# Interface mutations in a helical minibinder against a phosphatase-like domain

The starting design is a 94-residue minibinder that lays two helices against an alphaproteobacterial target, the beta-lactamase hydrolase-like protein phosphatase-like domain-containing protein. All structures and outcomes described here are computed predictions, and none comes from an experiment.

Target sequence: MWPFRRRGRPRLRKIDDRFSVTGQIHPEDLPAIAEAGFRVLVCFLCDGEERGQPDFATIAAEAARLGLTARHIPVAGLPTTSQVTAFRRTLAEAEGPVLGWCRSGARARALHAMSRRPAVPGRA

Starting binder sequence: NVEGKRFRSEEEREDFIEGEIWDEMFEYWQRMVLEEERVKEEMRTGAAKSERDVERRLRRVAEQYRVLAAILRAMEDGDLERARELLEEARRLM

On the binder's first helix, Trp22, Phe26 and Trp29 cover a helical stretch of the target from Ala106 to Met114. Binder Glu18 pairs with target Arg109, while Leu34 and Glu37 reach the target loop at Val120 and Pro121. On the second helix, Tyr65, Leu68 and Ala69 gather around target Leu78 in another loop, Leu72 rests on the target helix, and Glu76 forms salt bridges with target Arg103 and Arg107.

Each round mutates the reference, the best design so far, and is compared with it.

## 1. Ala69 to Tyr

Mutating Ala69 to Tyr lowers predicted affinity. The alanine lies against target Leu78, whereas the variant cannot be placed reliably. A phenol ring may be hard to fit where a methyl group sits, and the starting design remains the reference.

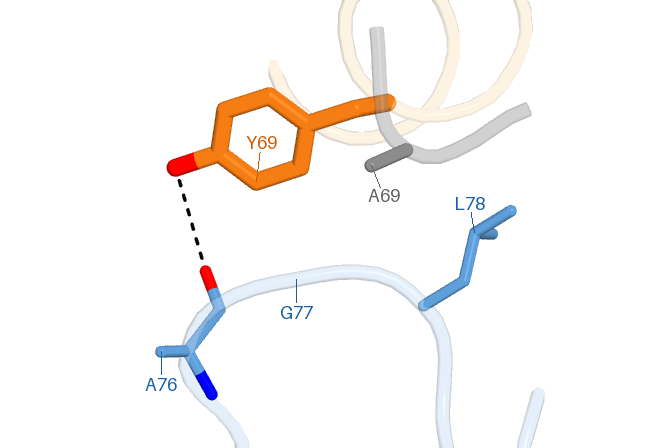
Ala69 to Tyr, with the old side chain in gray, the new one in orange, and target Ala76, Gly77 and Leu78 in blue. The close-ups each come from a single predicted structure, whose polar contacts are dashed; only those that persist from model to model count as bonds in the text.

## 2. Tyr65 to Arg

With Tyr65 changed to Arg, the design scores far above the reference and replaces it. Both side chains touch target Leu78, but binder Trp29 now also reaches target Pro79, and Leu34 adds target Val120. Arginine's flexible stem may preserve the nonpolar contact while letting the binder settle better than a rigid ring allows.

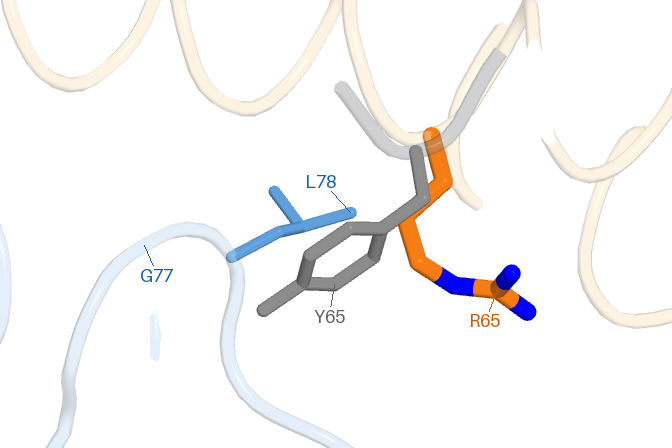
Tyr65 to Arg beside target Gly77 and Leu78.

## 3. Leu68 to Ile

Predicted affinity is much lower when Leu68 becomes Ile. Contact with target Leu78 persists, yet binder Trp29 loses target Pro79 and Ala110, and Phe26 trades target Ala110 for Met114. Branching closer to the backbone seems enough to disturb the fit of the neighbouring helix.

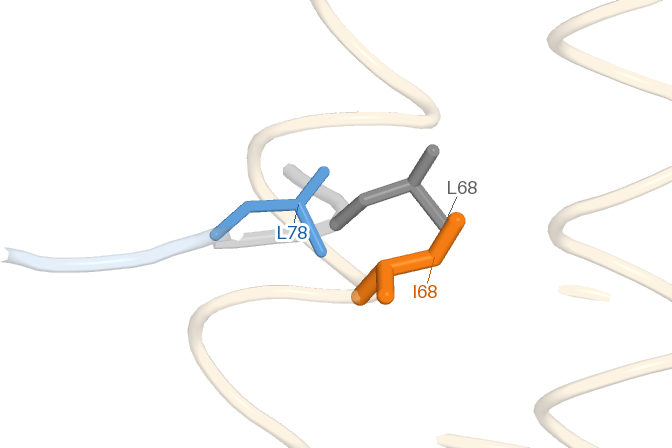
Leu68 to Ile next to target Leu78.

## 4. Phe26 to Asp, Arg31 to Gly, Arg65 to Ser

Changing Phe26 to Asp, Arg31 to Gly and Arg65 to Ser puts the design far below the reference. No dependable binding mode emerges. Aspartate is probably a poor substitute for a ring covering target Ala110 and Ala113, and serine may fall short of target Leu78. Arg31 has no consistent partner, although glycine could loosen its helix.

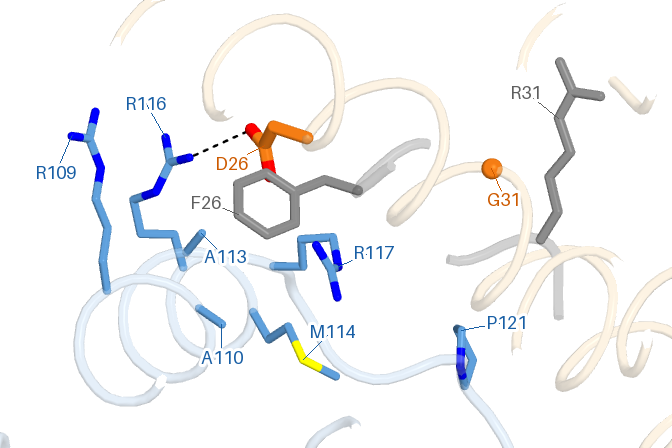
Phe26 to Asp and Arg31 to Gly, with target residues including Ala110, Ala113 and Arg117.

## 5. Leu34 to Glu, Ala69 to Gly, Leu72 to Arg

Together, Leu34 to Glu, Ala69 to Gly and Leu72 to Arg sharply lower predicted affinity, and the binder's position becomes uncertain. All three original residues make nonpolar contacts, with Leu72 spanning target Leu78 and the helix around Arg107. An arginine there could meet like charge, but the mutations' effects cannot be separated.

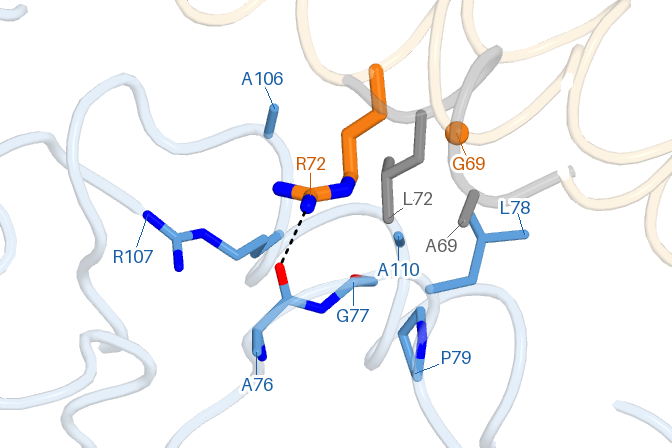
Leu72 to Arg and Ala69 to Gly near target Leu78, Ala106 and Arg107.

## 6. Ala69 to Val

The Ala69 to Val variant scores far below the reference. Valine keeps the contacts with target Gly77 and Leu78, and binder Trp29 gains a hydrogen bond to the target's Pro79 backbone. However, Trp29 and Leu72 both lose target Ala110, suggesting that the added bulk shifts the binder on the target helix.

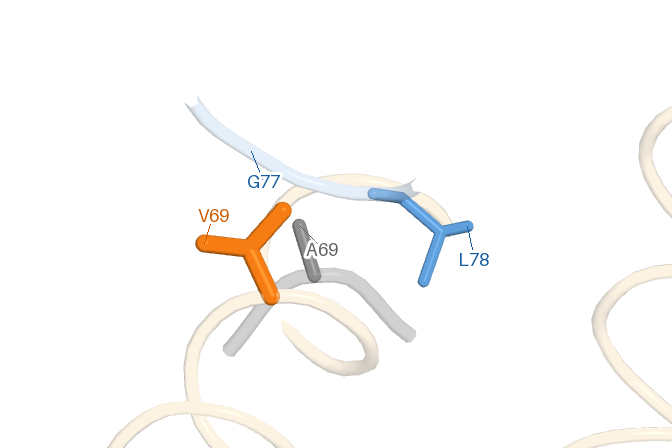
Ala69 to Val against target Gly77 and Leu78.

## 7. Leu34 to Glu

On its own, Leu34 to Glu lowers predicted affinity. Leucine lies across target Val120 and Pro121, whereas glutamate only grazes Val120. A carboxylate is presumably ill suited to this nonpolar stretch of loop.

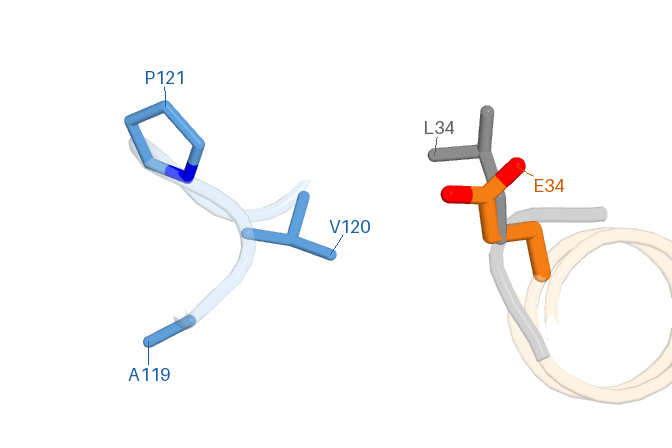
Leu34 to Glu alongside target Ala119, Val120 and Pro121.

## 8. Trp29 to Tyr, Glu41 to Ala, Arg65 to Tyr

Combining Trp29 to Tyr, Glu41 to Ala and Arg65 to Tyr gives much lower predicted affinity, with no trustworthy model of the complex. In the reference, Trp29 bridges target Leu78 and Pro79 on one side and Ala110 and Met114 on the other, while Glu41 makes no lasting contact. Shrinking that bridge and reversing round 2 may both contribute.

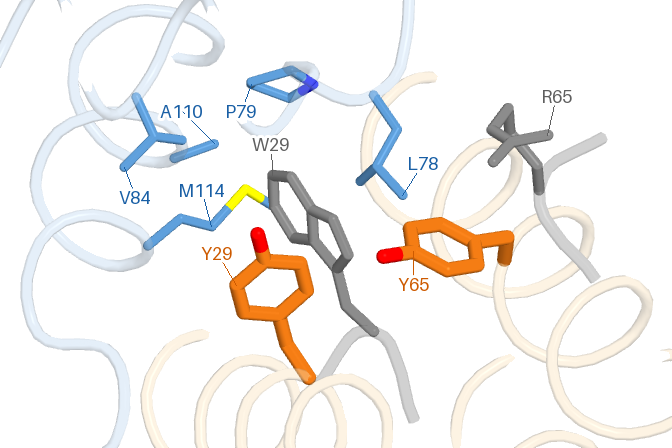
Trp29 to Tyr and Arg65 to Tyr around target Leu78, Pro79 and Met114.

## 9. Leu34 to Val, Arg73 to Glu, Glu76 to Tyr

A design carrying Leu34 to Val, Arg73 to Glu and Glu76 to Tyr scores far below the reference. Position 73 no longer brings a positive charge near target Arg103, and both Glu73 and Tyr76 hydrogen bond to the target's Gly77 backbone. These gains appear outweighed by the losses: the salt bridges to target Arg103 and Arg107 disappear, and Val34 has no firm hold on the target loop.

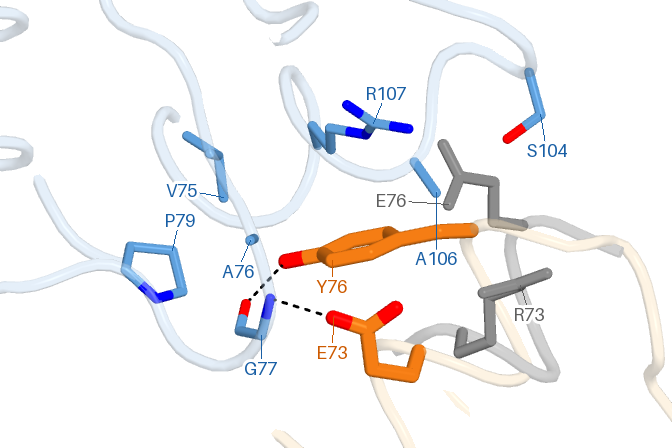
Glu76 to Tyr and Arg73 to Glu, with target Gly77, Ala106 and Arg107.

## 10. Glu27 to Ala, Arg65 to Met, Glu76 to Lys

Predicted affinity falls steeply with Glu27 to Ala, Arg65 to Met and Glu76 to Lys. The variant has no reliable placement, so only the old contacts offer clues. Lys76 would put a positive charge where glutamate pairs with target Arg103 and Arg107, a plausible source of repulsion, though the other mutations may share the cost.

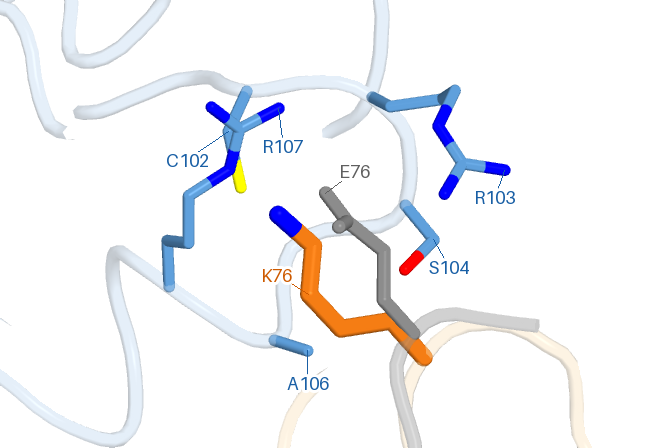
Glu76 to Lys near target Arg103 and Arg107, with the variant overlaid on the earlier design's pose.

## 11. Met25 to Lys, Arg31 to Asp, Val33 to Lys

Mutating Met25 to Lys, Arg31 to Asp and Val33 to Lys leaves the design far below the reference, without a well-defined complex. Met25 and Val33 only brush target Leu78 and Thr81, respectively, so lost contacts explain little. The lysines may bring charge too close to the nonpolar centre of the interface.

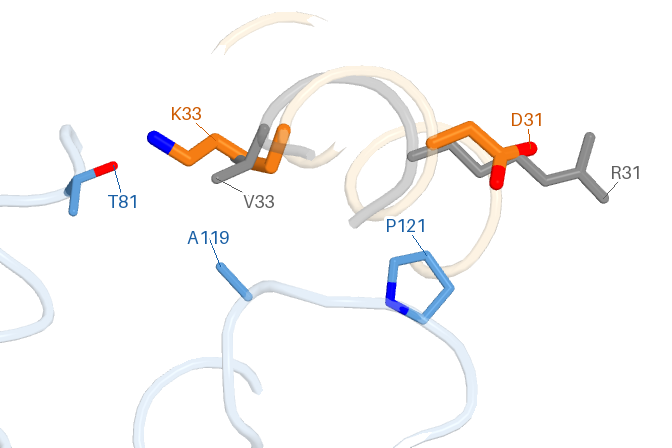
Val33 to Lys and Arg31 to Asp, superposed on the earlier design's pose, with target Thr81, Ala119 and Pro121.

## 12. Trp22 to Glu, Phe26 to Leu, Arg65 to Tyr

Trp22 to Glu, Phe26 to Leu and Arg65 to Tyr jointly make predicted affinity much lower. Glu22 forms salt bridges with target Arg13 and Arg109 but gives up the indole's cover of Ala106 and Ala110. Leu26 retains only target Ala113, and Tyr65 hydrogen bonds to the target's Leu78 backbone. The new polar contacts apparently cannot offset the lost packing and the reversal of round 2.

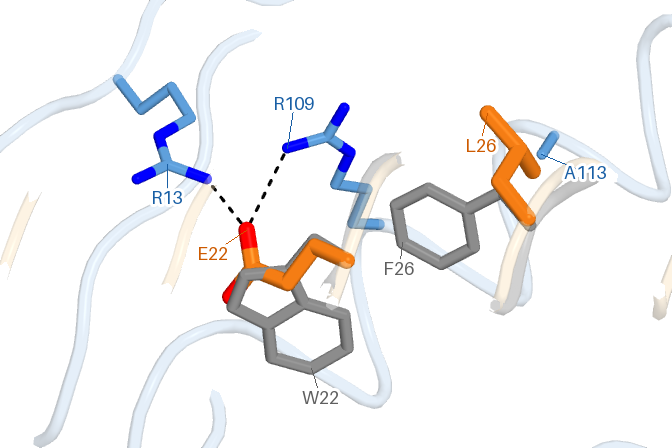
Phe26 to Leu and Trp22 to Glu beside target Arg13, Arg109 and Ala113, with the old binder overlaid on the new pose.

## 13. Trp29 to Tyr

The single mutation of Trp29 to Tyr scores far below the reference. Tyrosine keeps target Leu78 and Met114 and hydrogen bonds to the Pro79 backbone, but no longer rests against Pro79 or Ala110. The broader indole probably fills the space between the target's loop and helix better.

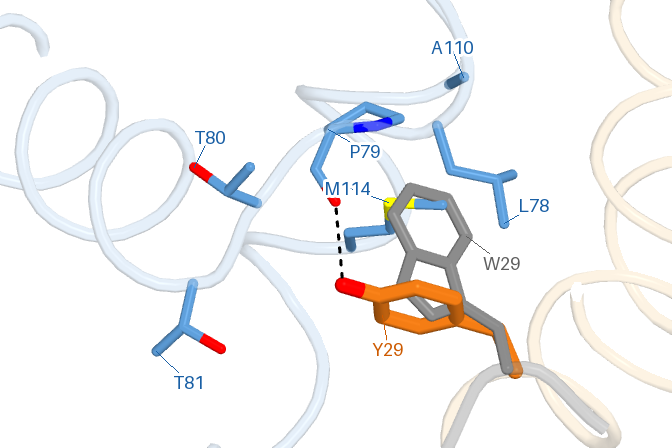
Trp29 to Tyr among target Leu78, Pro79, Ala110 and Met114.

## 14. Trp22 to Asp, Phe26 to Val, Arg65 to Leu

Predicted affinity is lower after Trp22 to Asp, Phe26 to Val and Arg65 to Leu. Asp22 finds no stable partner, and binder Glu76 loses target Ser104 and Ala106. Leu65 still meets target Leu78, Val26 touches target Ala113 and Met114, and binder Glu14 and Ile17 pick up target Arg13 and Ala106, respectively. These contacts may partly compensate for the missing indole.

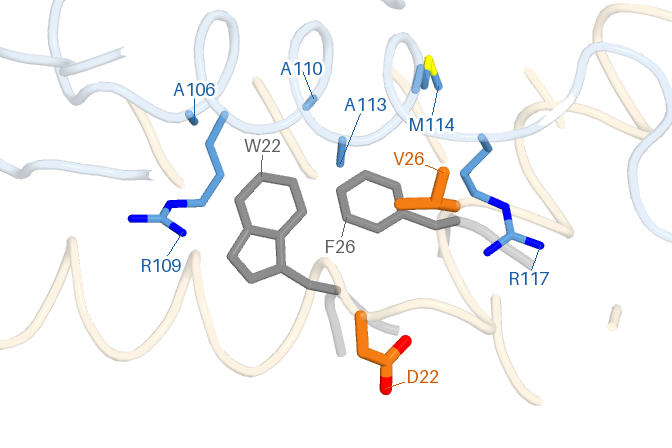
Phe26 to Val and Trp22 to Asp along target Ala106, Arg109, Ala113 and Met114.

## 15. Ala69 to Leu

Changing Ala69 to Leu greatly lowers predicted affinity. Leucine touches target Gly77 but not Leu78, and binder Trp29 loses target Leu78, Pro79 and Ala110 while gaining Thr81. In this background, the larger side chain seems to displace the tryptophan from its site.

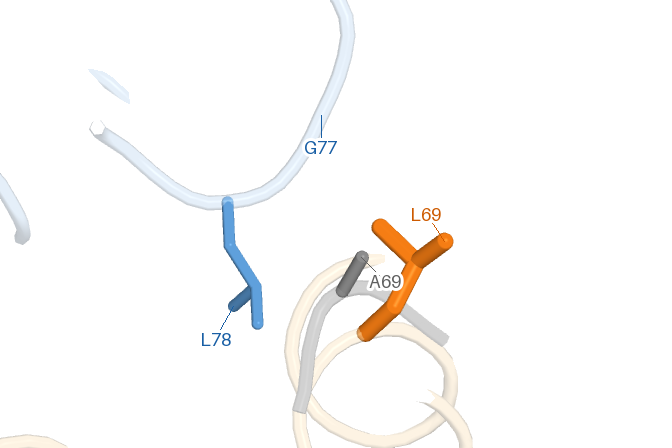
Ala69 to Leu beside target Gly77 and Leu78.

## 16. Phe26 to Trp

With Phe26 mutated to Trp, the design scores far below the reference. The indole extends to target Met114 and Arg117, but binder positions 26, 29 and 72 all lose target Ala110. The bigger ring may prop the helices apart, despite new contacts from Trp29 to target Thr81 and Val84.

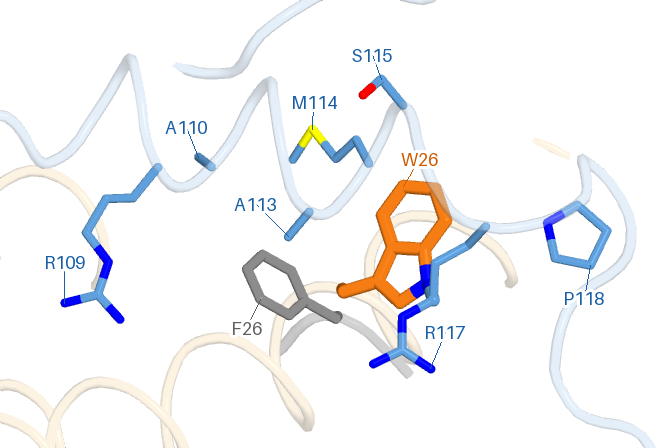
Phe26 to Trp facing target Ala110, Ala113, Met114 and Arg117.

## 17. Phe26 to Ala, Arg31 to Gln, Ala69 to Leu

Combining Phe26 to Ala, Arg31 to Gln and Ala69 to Leu gives much higher predicted affinity, and this design becomes the reference. Ala26 sits against target Ala113, Met114 and Arg117, Leu69 reaches both target Gly77 and Leu78, and Gln31 has no regular partner. Binder Asp15 gains a salt bridge to target Arg11 as Glu18 loses its own to target Arg109.

Leu69 alone is unfavourable in round 15, so its effect depends on its companions. A smaller residue at 26 may let the binder tilt to accommodate it, although neither Ala26 nor Gln31 is tested alone. Trp29 loses target Ala110 here too, so that loss cannot by itself explain the earlier declines.

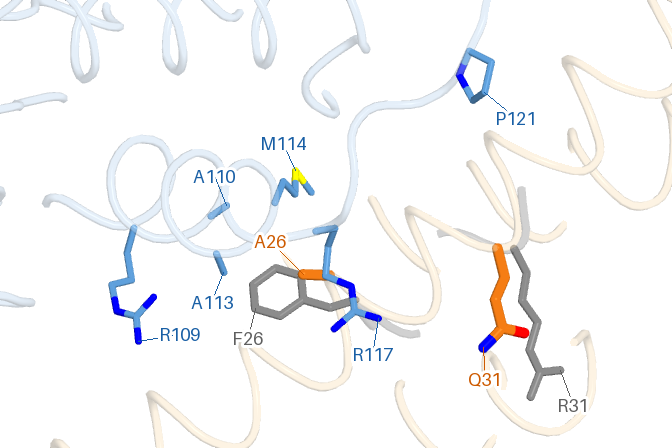
Phe26 to Ala and Arg31 to Gln, with target Ala113, Met114, Arg117 and Pro121.

## 18. Asp15 to Val, Leu69 to Pro, Glu76 to Tyr

The variant with Asp15 to Val, Leu69 to Pro and Glu76 to Tyr scores far below the new reference. Val15 and Tyr76 forfeit the salt bridges to target Arg11 and Arg107, though the tyrosine hydrogen bonds to the target's Gly77 backbone. Pro69 leaves target Gly77 and Leu78 and may also distort the binder's second helix. Any of these changes could contribute.

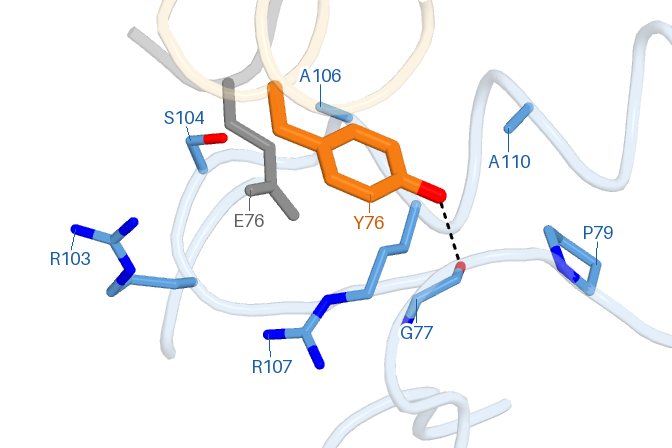
Glu76 to Tyr near target Gly77, Ala106 and Arg107.

## The best design and what the target favors

The round 17 design is the best overall and scores far above the start. It carries Tyr65 to Arg, Phe26 to Ala, Arg31 to Gln and Ala69 to Leu, and its interface is modelled with confidence.

Final binder sequence: NVEGKRFRSEEEREDFIEGEIWDEMAEYWQQMVLEEERVKEEMRTGAAKSERDVERRLRRVAEQRRVLLAILRAMEDGDLERARELLEEARRLM

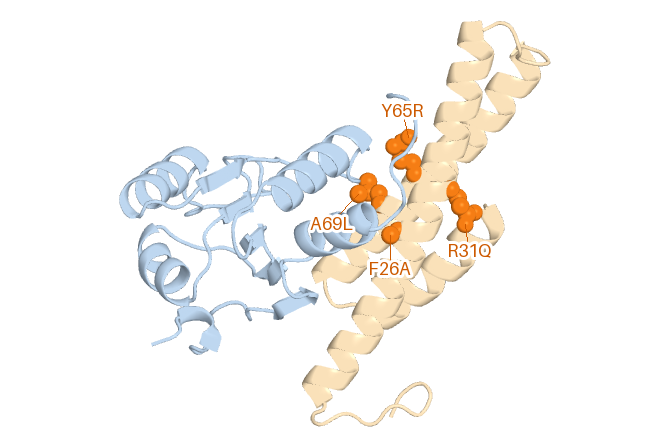
The final complex, with the target in pale blue, the binder in pale orange and the side chains that differ from the start as orange spheres.

The predictions favor a nonpolar centre with acidic residues at its edge. Binder Trp29 spans target Leu78 and Met114, Leu68 rests on target Leu78, and Leu34 covers target Val120 and Pro121, each supported by a single mutation. Arg is likewise preferred to Tyr at binder position 65, although it is not among the final contacts. Trp22 and Leu72 cover the target helix near Ala106, while binder Glu11, Asp15, Glu18 and Glu76 pair with target Arg11, Arg13 and Arg107. Support for these last positions comes only from modelled contacts or combined mutations.

Size at binder positions 26 and 69 appears best chosen jointly: Ala69 is favored alongside Phe26, and Leu69 does well in the company of Ala26 and Gln31. The predictions argue against enlarging Phe26, shrinking Trp29, using isoleucine at 68 or placing charge on nonpolar patches. More tentatively, they disfavor removing the acid at 76 or putting glycine or proline into the helices.